User: The site on this target, a DinB superfamily protein from Phycisphaerae, centers on a methionine in a helix, flanked by histidines. A 63-residue minibinder sits against it.

Target: MTTKDLLKHNINQAHFIANAYLKDLSDSDLLTRPAPGANHIAWQLGHLIASERQMIEAIGCRMPELPAGFVEKHSKETAASNGPAGFATKSEYLALFARMHEATLRAIDATADADMDRPGPESMRAYAPTVGAIFAMIATHEVMHAGQFAVLRRKLGKPVVI

Starting binder: MSDDELDFARFLRRFSRFVRAQYRAANPGSSDAEAERYAEKFFDFSGVDFEAARSLARALRDR

A model of the two together, with the target as the first chain:
């Protein structure tokens, strides 16, 4: 198994888990917080989308464009917002999430094996020291949020799916 | 603590433990304090309210 195969395997697994946990959630469920003080799922999805784009562009790979104002709407300043205003529908989030996922896989394929060991962006180097670690971070970050989706599923009485 | 808060706190503790262990494995000779700072930066990047997460983790530990 190559480094690229392992990175793609982990990113595909994380993406599958996240989508499996979201499959039976409604738009209104996305605005429900897993617990007091936790971000609601709509914010978390937008943050996942924006941060994946940010991380992959930071290593020099082109990513799809986001709707105007999307990054600002999914920032720390908006994390406390409870209304639907400015948040997307589930269908819109999942479409953007799929586009980022596909672009990340293409970025892995376009990265030479030797370049995986190049230093990561200086601003991210403390938690992702190399280009390869940026790709690994995509998977870990998605799993972290998928765990919060699982907490919401339990709160809503949804069946266990994985 | 409500059942929702407890469930969320358990997730945060388990995920923090995972991230710190991953850091320590990748950085032999690192300290617990370094691994904790790494986990803090990870949660901050992920948009988790760090003070709320710390309060829940402390409450869970004291149970």

How do they meet?

Model: Binder helices 1 and 2 gather phenylalanines around that methionine, target M144, with salt bridges at the edges. All structures and outcomes here are computed, and only experiments could confirm them.

User: What does F15N+F18V+D44L+G47A do to the starting binder?

Model: The calculation strongly disfavors it and finds no reliable binding pose. In helix 1, F15 lies against target V143 and M144, and F18 grazes T140. Binder D44 pairs with target K76, and loop residue G47 hydrogen-bonds through its backbone to target N39. Hydrophobic cover and a charge pair go together, so neither can be singled out.

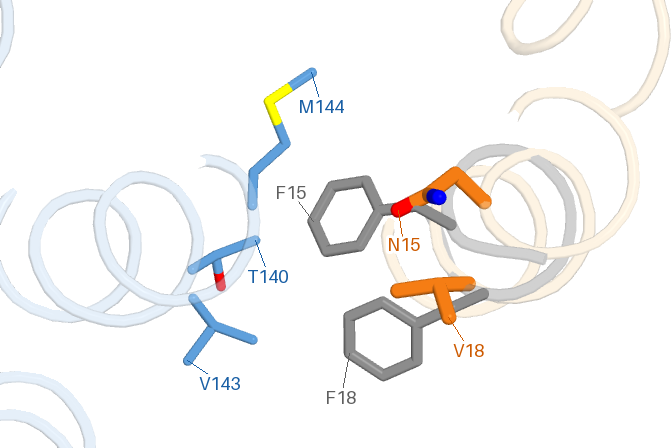
F15N and F18V overlaid on the earlier pose near target T140, V143 and M144, with old side chains gray, new ones orange and target residues blue. Dashes in these pictures mark polar contacts in a single prediction; only those that persist from model to model count as bonds in the text.

User: And F11Y+F15P+F42K+F45L?

Model: The modelled interface deteriorates sharply, leaving no trustworthy pose. Binder F11, F15 and F42 surround target M144, while F45 reaches target M55, Y127 and H141. Proline probably disturbs helix 1, and lysine brings charge to a largely nonpolar patch.

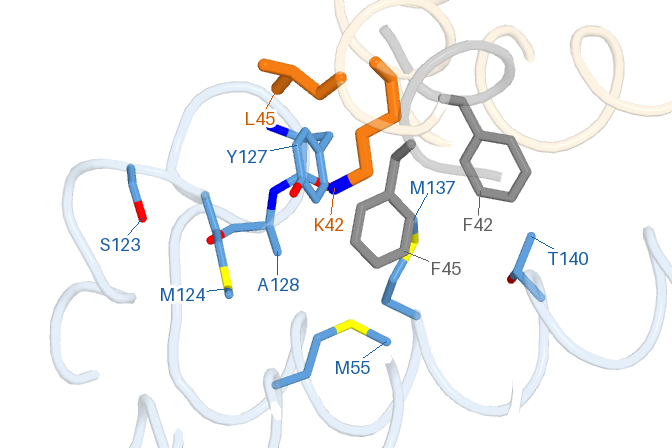
F45L and F42K overlaid on the earlier pose near target M55, Y127, M137 and T140.

User: What about F11L+F42A?

Model: This too is heavily disfavored, with no dependable placement. Binder F11 covers target M144, G147 and Q148, and F42, in helix 2, covers M137, T140 and M144. Both replacements are nonpolar, suggesting that size or ring shape matters in at least one position.

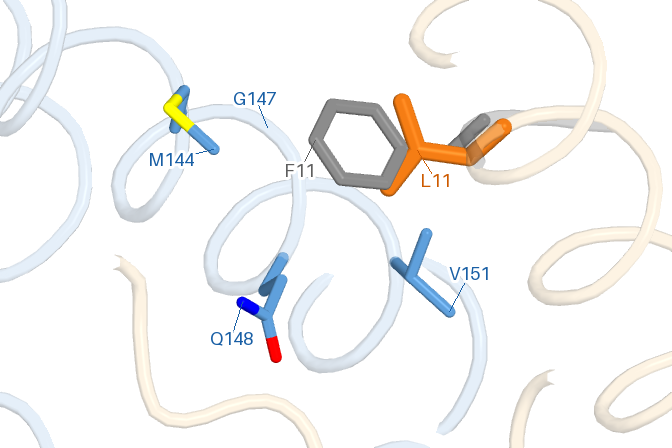
F11L beside target M144, G147, Q148 and V151.

User: How does D7F+S46N fare?

Model: The calculation goes strongly against it and cannot settle on a pose. Binder D7 gives up its salt bridge to target R154. At the end of helix 2, S46 rests against target M144, where asparagine may be too bulky.

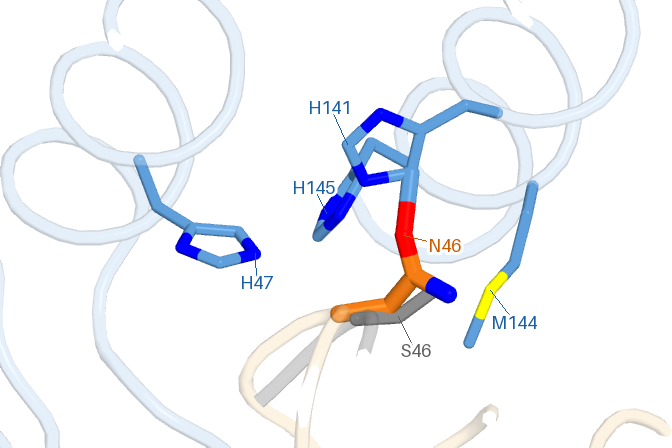
S46N among target H47, H141, M144 and H145.

User: What happens with S55R+R61L?

Model: The modelled interface improves, making this the best design so far. Both positions are in binder helix 3 and have no consistent contact with the target before or after, so contacts do not explain the gain.

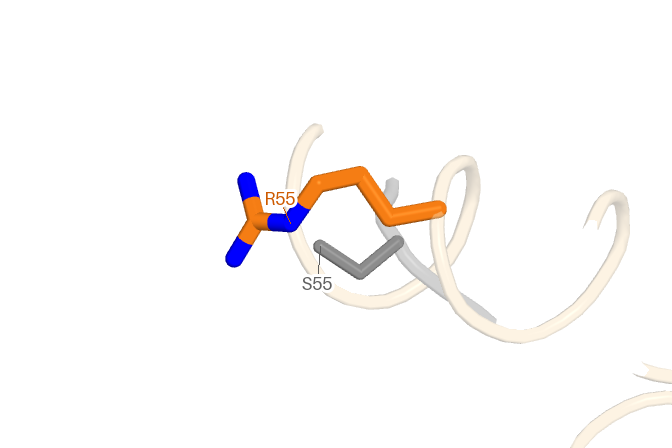
S55R, with no target residue near enough to show.

User: With those kept, what does V19T+F45D do?

Model: It is strongly disfavored, and no convincing pose remains. Binder V19 only brushes target T140, but F45 nestles among target S51, M55, Y127, M137 and H141, its backbone bonded to H47. Burying a carboxylate in that pocket is the likelier cost.

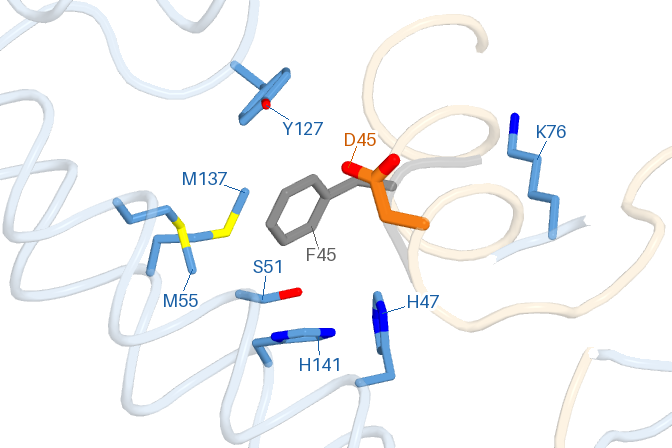
F45D amid target H47, S51, M55, Y127, M137 and H141.

User: And D4W+D7S+Y38A+S46H?

Model: A large deterioration follows, with the binder's placement uncertain. The mutations remove helix 1's salt bridges to target K155 and R154, take away the ring that meets target Y127, and enlarge the side chain next to M144. Any could contribute.

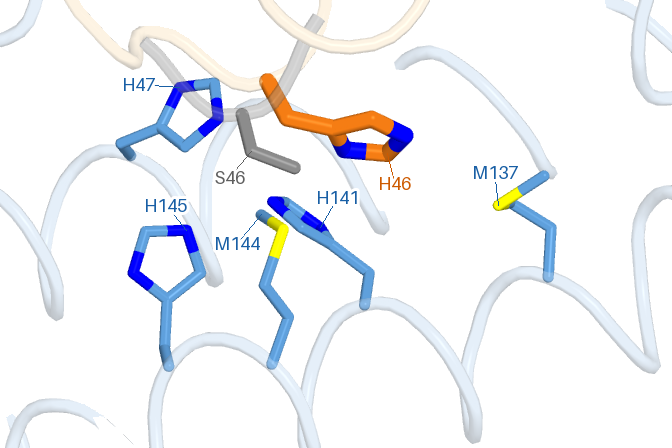
S46H near target H47, H141, M144 and H145.

User: How about F15L+Y38L?

Model: The calculation disfavors it by a wide margin and yields no credible pose. Leucine stays hydrophobic, but may not match the broad contact of binder F15 with target V143 and M144, or of binder Y38 with target Y127.

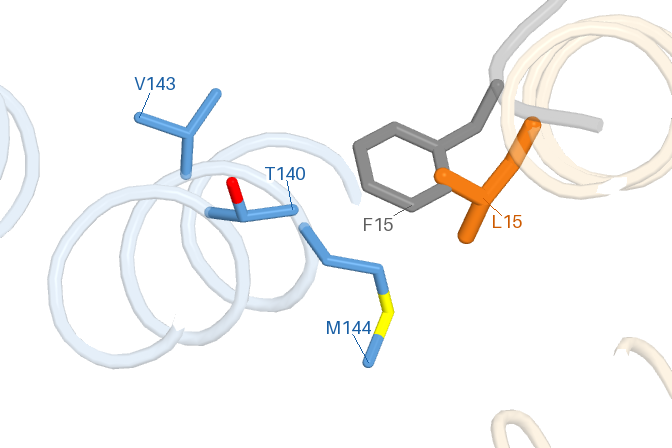
F15L facing target T140, V143 and M144.

User: What comes of F8Y+S46G?

Model: The modelled interface improves greatly, and this becomes the best design so far. Binder Y8 keeps phenylalanine's contacts with target A35, A38 and Q148. G46 trades serine's contact with target M144 for a backbone hydrogen bond to H145. Losing the side chain may let the backbone approach, though the two mutations share the credit.

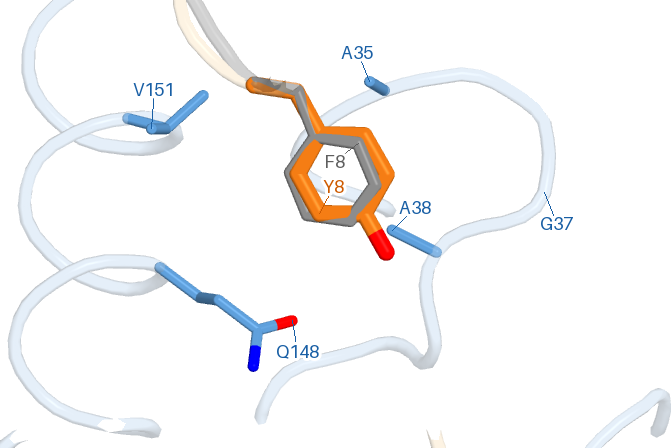
F8Y beside target A35, A38 and Q148.

User: From there, what does Y8F+Y38R+G46M+G47Y give?

Model: It is heavily disfavored, without a reliable pose. Besides reverting position 8 and replacing the ring against target Y127, it puts large side chains on the binder glycines whose backbones bond to target H145 and N39. Crowding there is plausible.

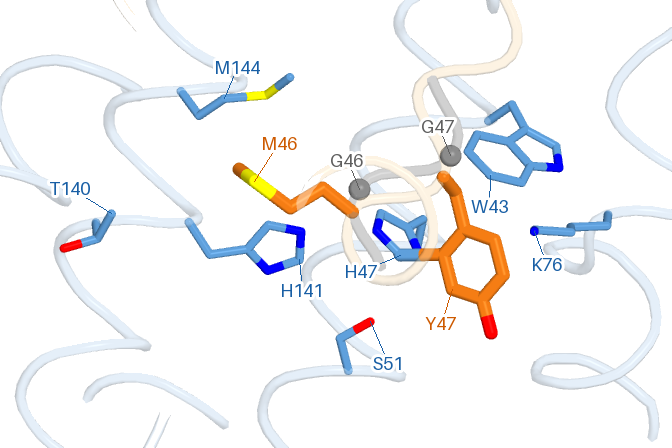
G46M and G47Y near target W43, H47, H141 and M144.

User: And D3R+D7S+V48I+A52N?

Model: The calculation favors this set, giving a new best design so far. Binder S7 loses the salt bridge to target R154, which thus appears dispensable here. Loop residue I48 keeps valine's contact with target M144, N52 in helix 3 skims the target's P36 to A38 loop, and R3 makes no lasting contact. Meanwhile, binder F11 gains target V151 and K41 loosens from target A126. No single mutation clearly accounts for the gain.

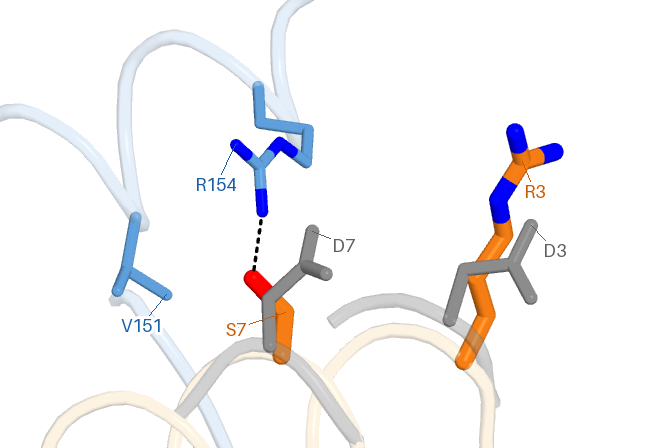
D7S and D3R, shown with target V151 and R154.

User: What does R20Q+K41R add to that?

Model: The modelled interface is essentially unchanged, so neither is kept. Binder position 20 stays clear of the target. R41, in helix 2, meets target A126 more fully than lysine does, without evident benefit.

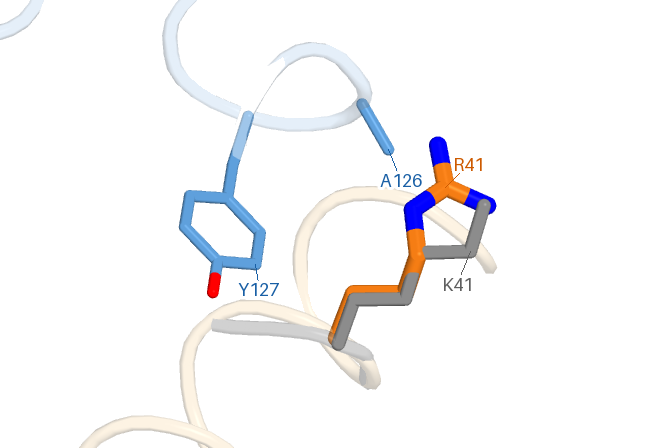
K41R next to target A126 and Y127.

User: And K41R+D44E?

Model: The calculation is indifferent, and the best design so far stands. Binder R41 reaches target A126 and Y127, and E44 preserves the salt bridge to target K76. These edge positions seem to tolerate swaps that conserve charge.

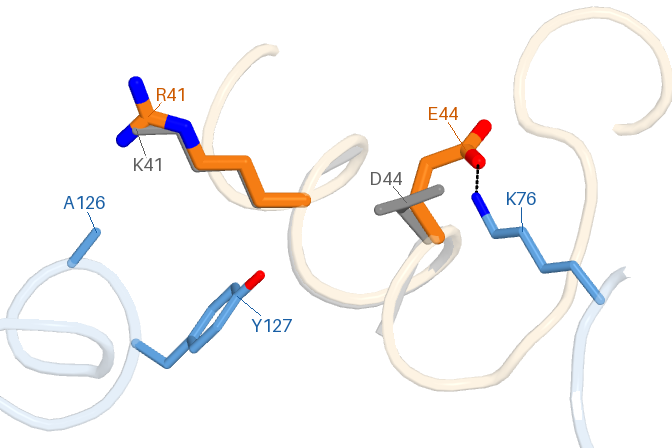
K41R and D44E with target K76, A126 and Y127.

User: What about D44P+N52D?

Model: The modelled interface deteriorates markedly. Binder P44 loses the bridge to target K76, and D52 leaves the target loop. The pose shifts, separating binder F11 from target M144, F42 from H141 and F45 from S51. Proline may distort helix 2 as well as removing a charge.

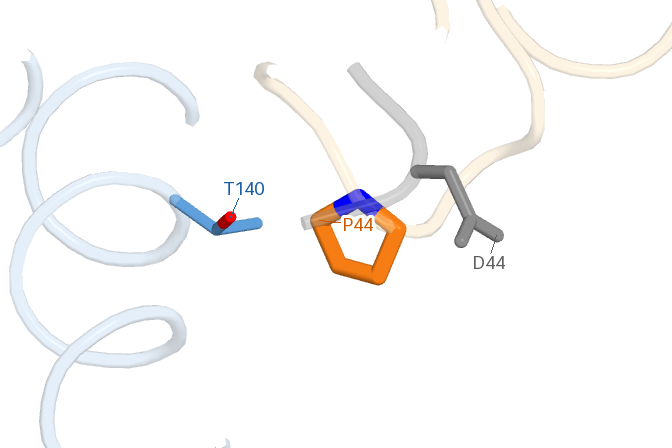
D44P near target T140, with the old binder overlaid on the new pose.

User: How does S7N+F11H+V19H+F45E do?

Model: It is strongly disfavored, and the pose becomes unreliable. Binder S7 and V19 touch the target only lightly. The more probable trouble is polar histidine replacing F11 over target M144 and V151, or charged glutamate entering the pocket by target M55.

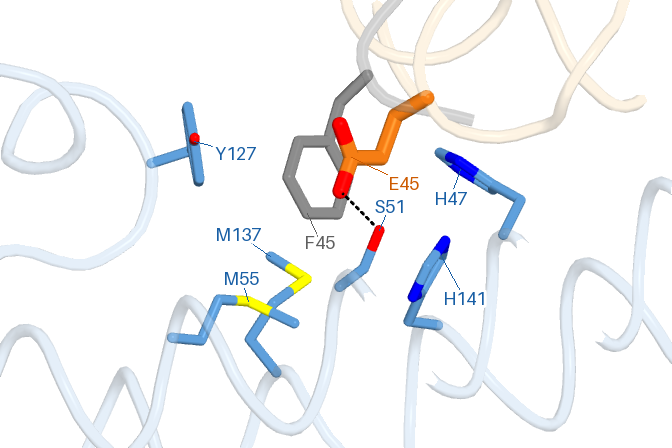
F45E amid target S51, M55, Y127, M137 and H141.

User: And E5G+V19L?

Model: The modelled interface deteriorates, though less drastically. Binder E5 rests on target P36, whereas G5 merely grazes A35 and may loosen helix 1. L19 still just brushes target T140, and binder F15 loses its own contact with that threonine.

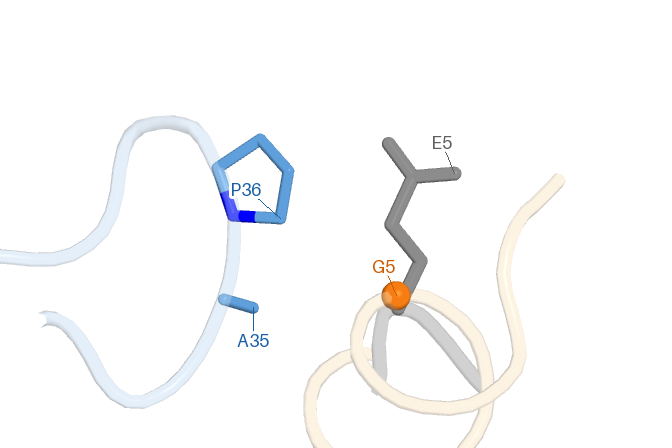
E5G beside target A35 and P36.

User: What follows from E5K+F18I+Y38F+I48K?

Model: The calculation strongly disfavors it, finding no dependable pose. Lysine replaces the binder's hydrophobic I48 against target M144, a plausible cost. However, the charge reversal near target P36, the lost ring near T140 and the lost hydroxyl near Y127 could also matter.

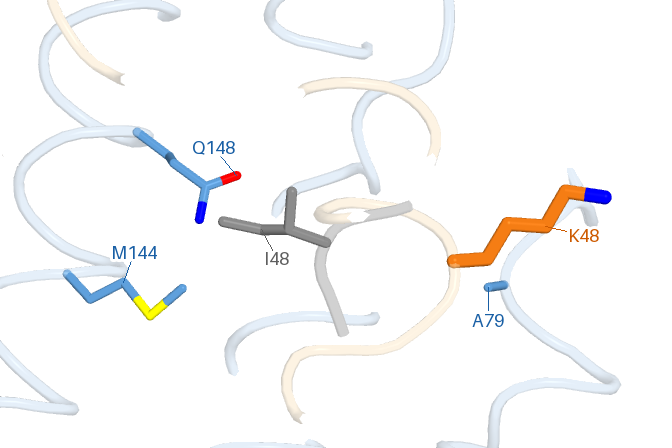
I48K overlaid on the earlier pose near target A79, M144 and Q148.

User: What about F11Q+F15M+F18Y+V19T?

Model: The modelled interface deteriorates a great deal. Binder Q11 retains target G147 and V151 but loses M144 and Q148. M15 holds only target M144, and Y18 and T19 lose touch with T140. Binder Y8, F42 and F43 also shed contacts, suggesting that helix 1's rings help seat their neighbors.

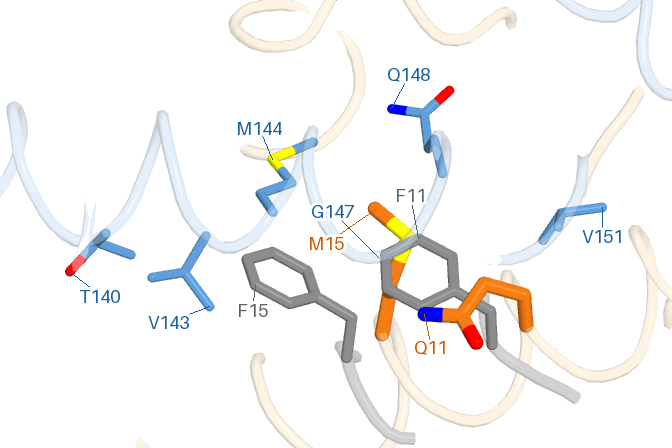
F11Q and F15M along target T140, M144, G147, Q148 and V151.

User: And E5Q+F45Y?

Model: The pair is strongly disfavored. Binder Q5 still meets target P36. Y45 gains a hydrogen bond to the backbone of target S51 but loses Y127. The pocket may have little room for a hydroxyl, although the lost charge at position 5 could contribute.

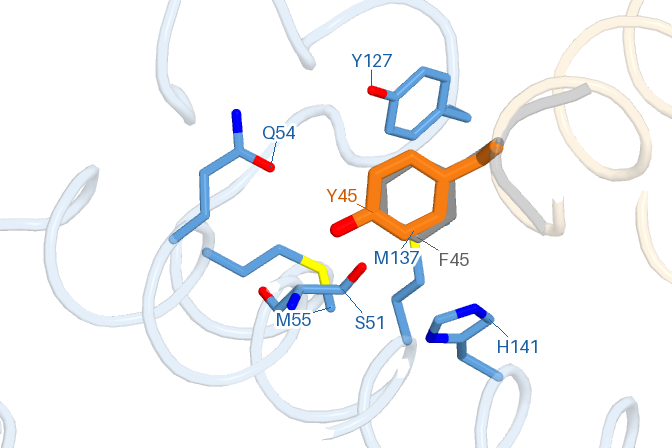
F45Y among target S51, M55, Y127, M137 and H141.

User: Which design is best overall?

Model: The one from round 11, carrying D3R+D7S+F8Y+S46G+V48I+A52N+S55R+R61L. The calculation favors it greatly over the start and models its interface with confidence.

Final binder: MSRDELSYARFLRRFSRFVRAQYRAANPGSSDAEAERYAEKFFDFGGIDFENARRLARALLDR

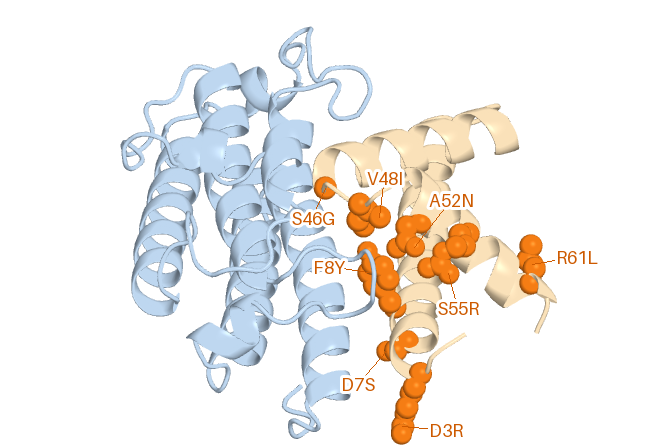
The final complex, with the target pale blue, the binder pale orange and side chains that differ from the start as orange spheres.

User: So what does this target want from a binder?

Model: The predictions favor a hydrophobic cluster around target M144, built from binder F11, F15, F42, F43 and I48, with F45 filling the pocket by target M55, Y127, M137 and H141. Aromatic rings also suit binder position 8, as tyrosine against target A35, A38 and Q148, and position 38, against Y127.

The favored design has glycines at binder positions 46 and 47, where the backbone comes close to the target. At the rim, it keeps E5 on target P36, D4 paired with target K155 and an acid at 44 paired with target K76. The bridge to target R154 appears optional, and binder position 41 accepts lysine or arginine.

The predictions argue against shrinking the central rings or making them polar, adding bulk at 46 and 47, and putting proline in the contacting helices. Every round changes several residues, so these preferences are inferred from combinations.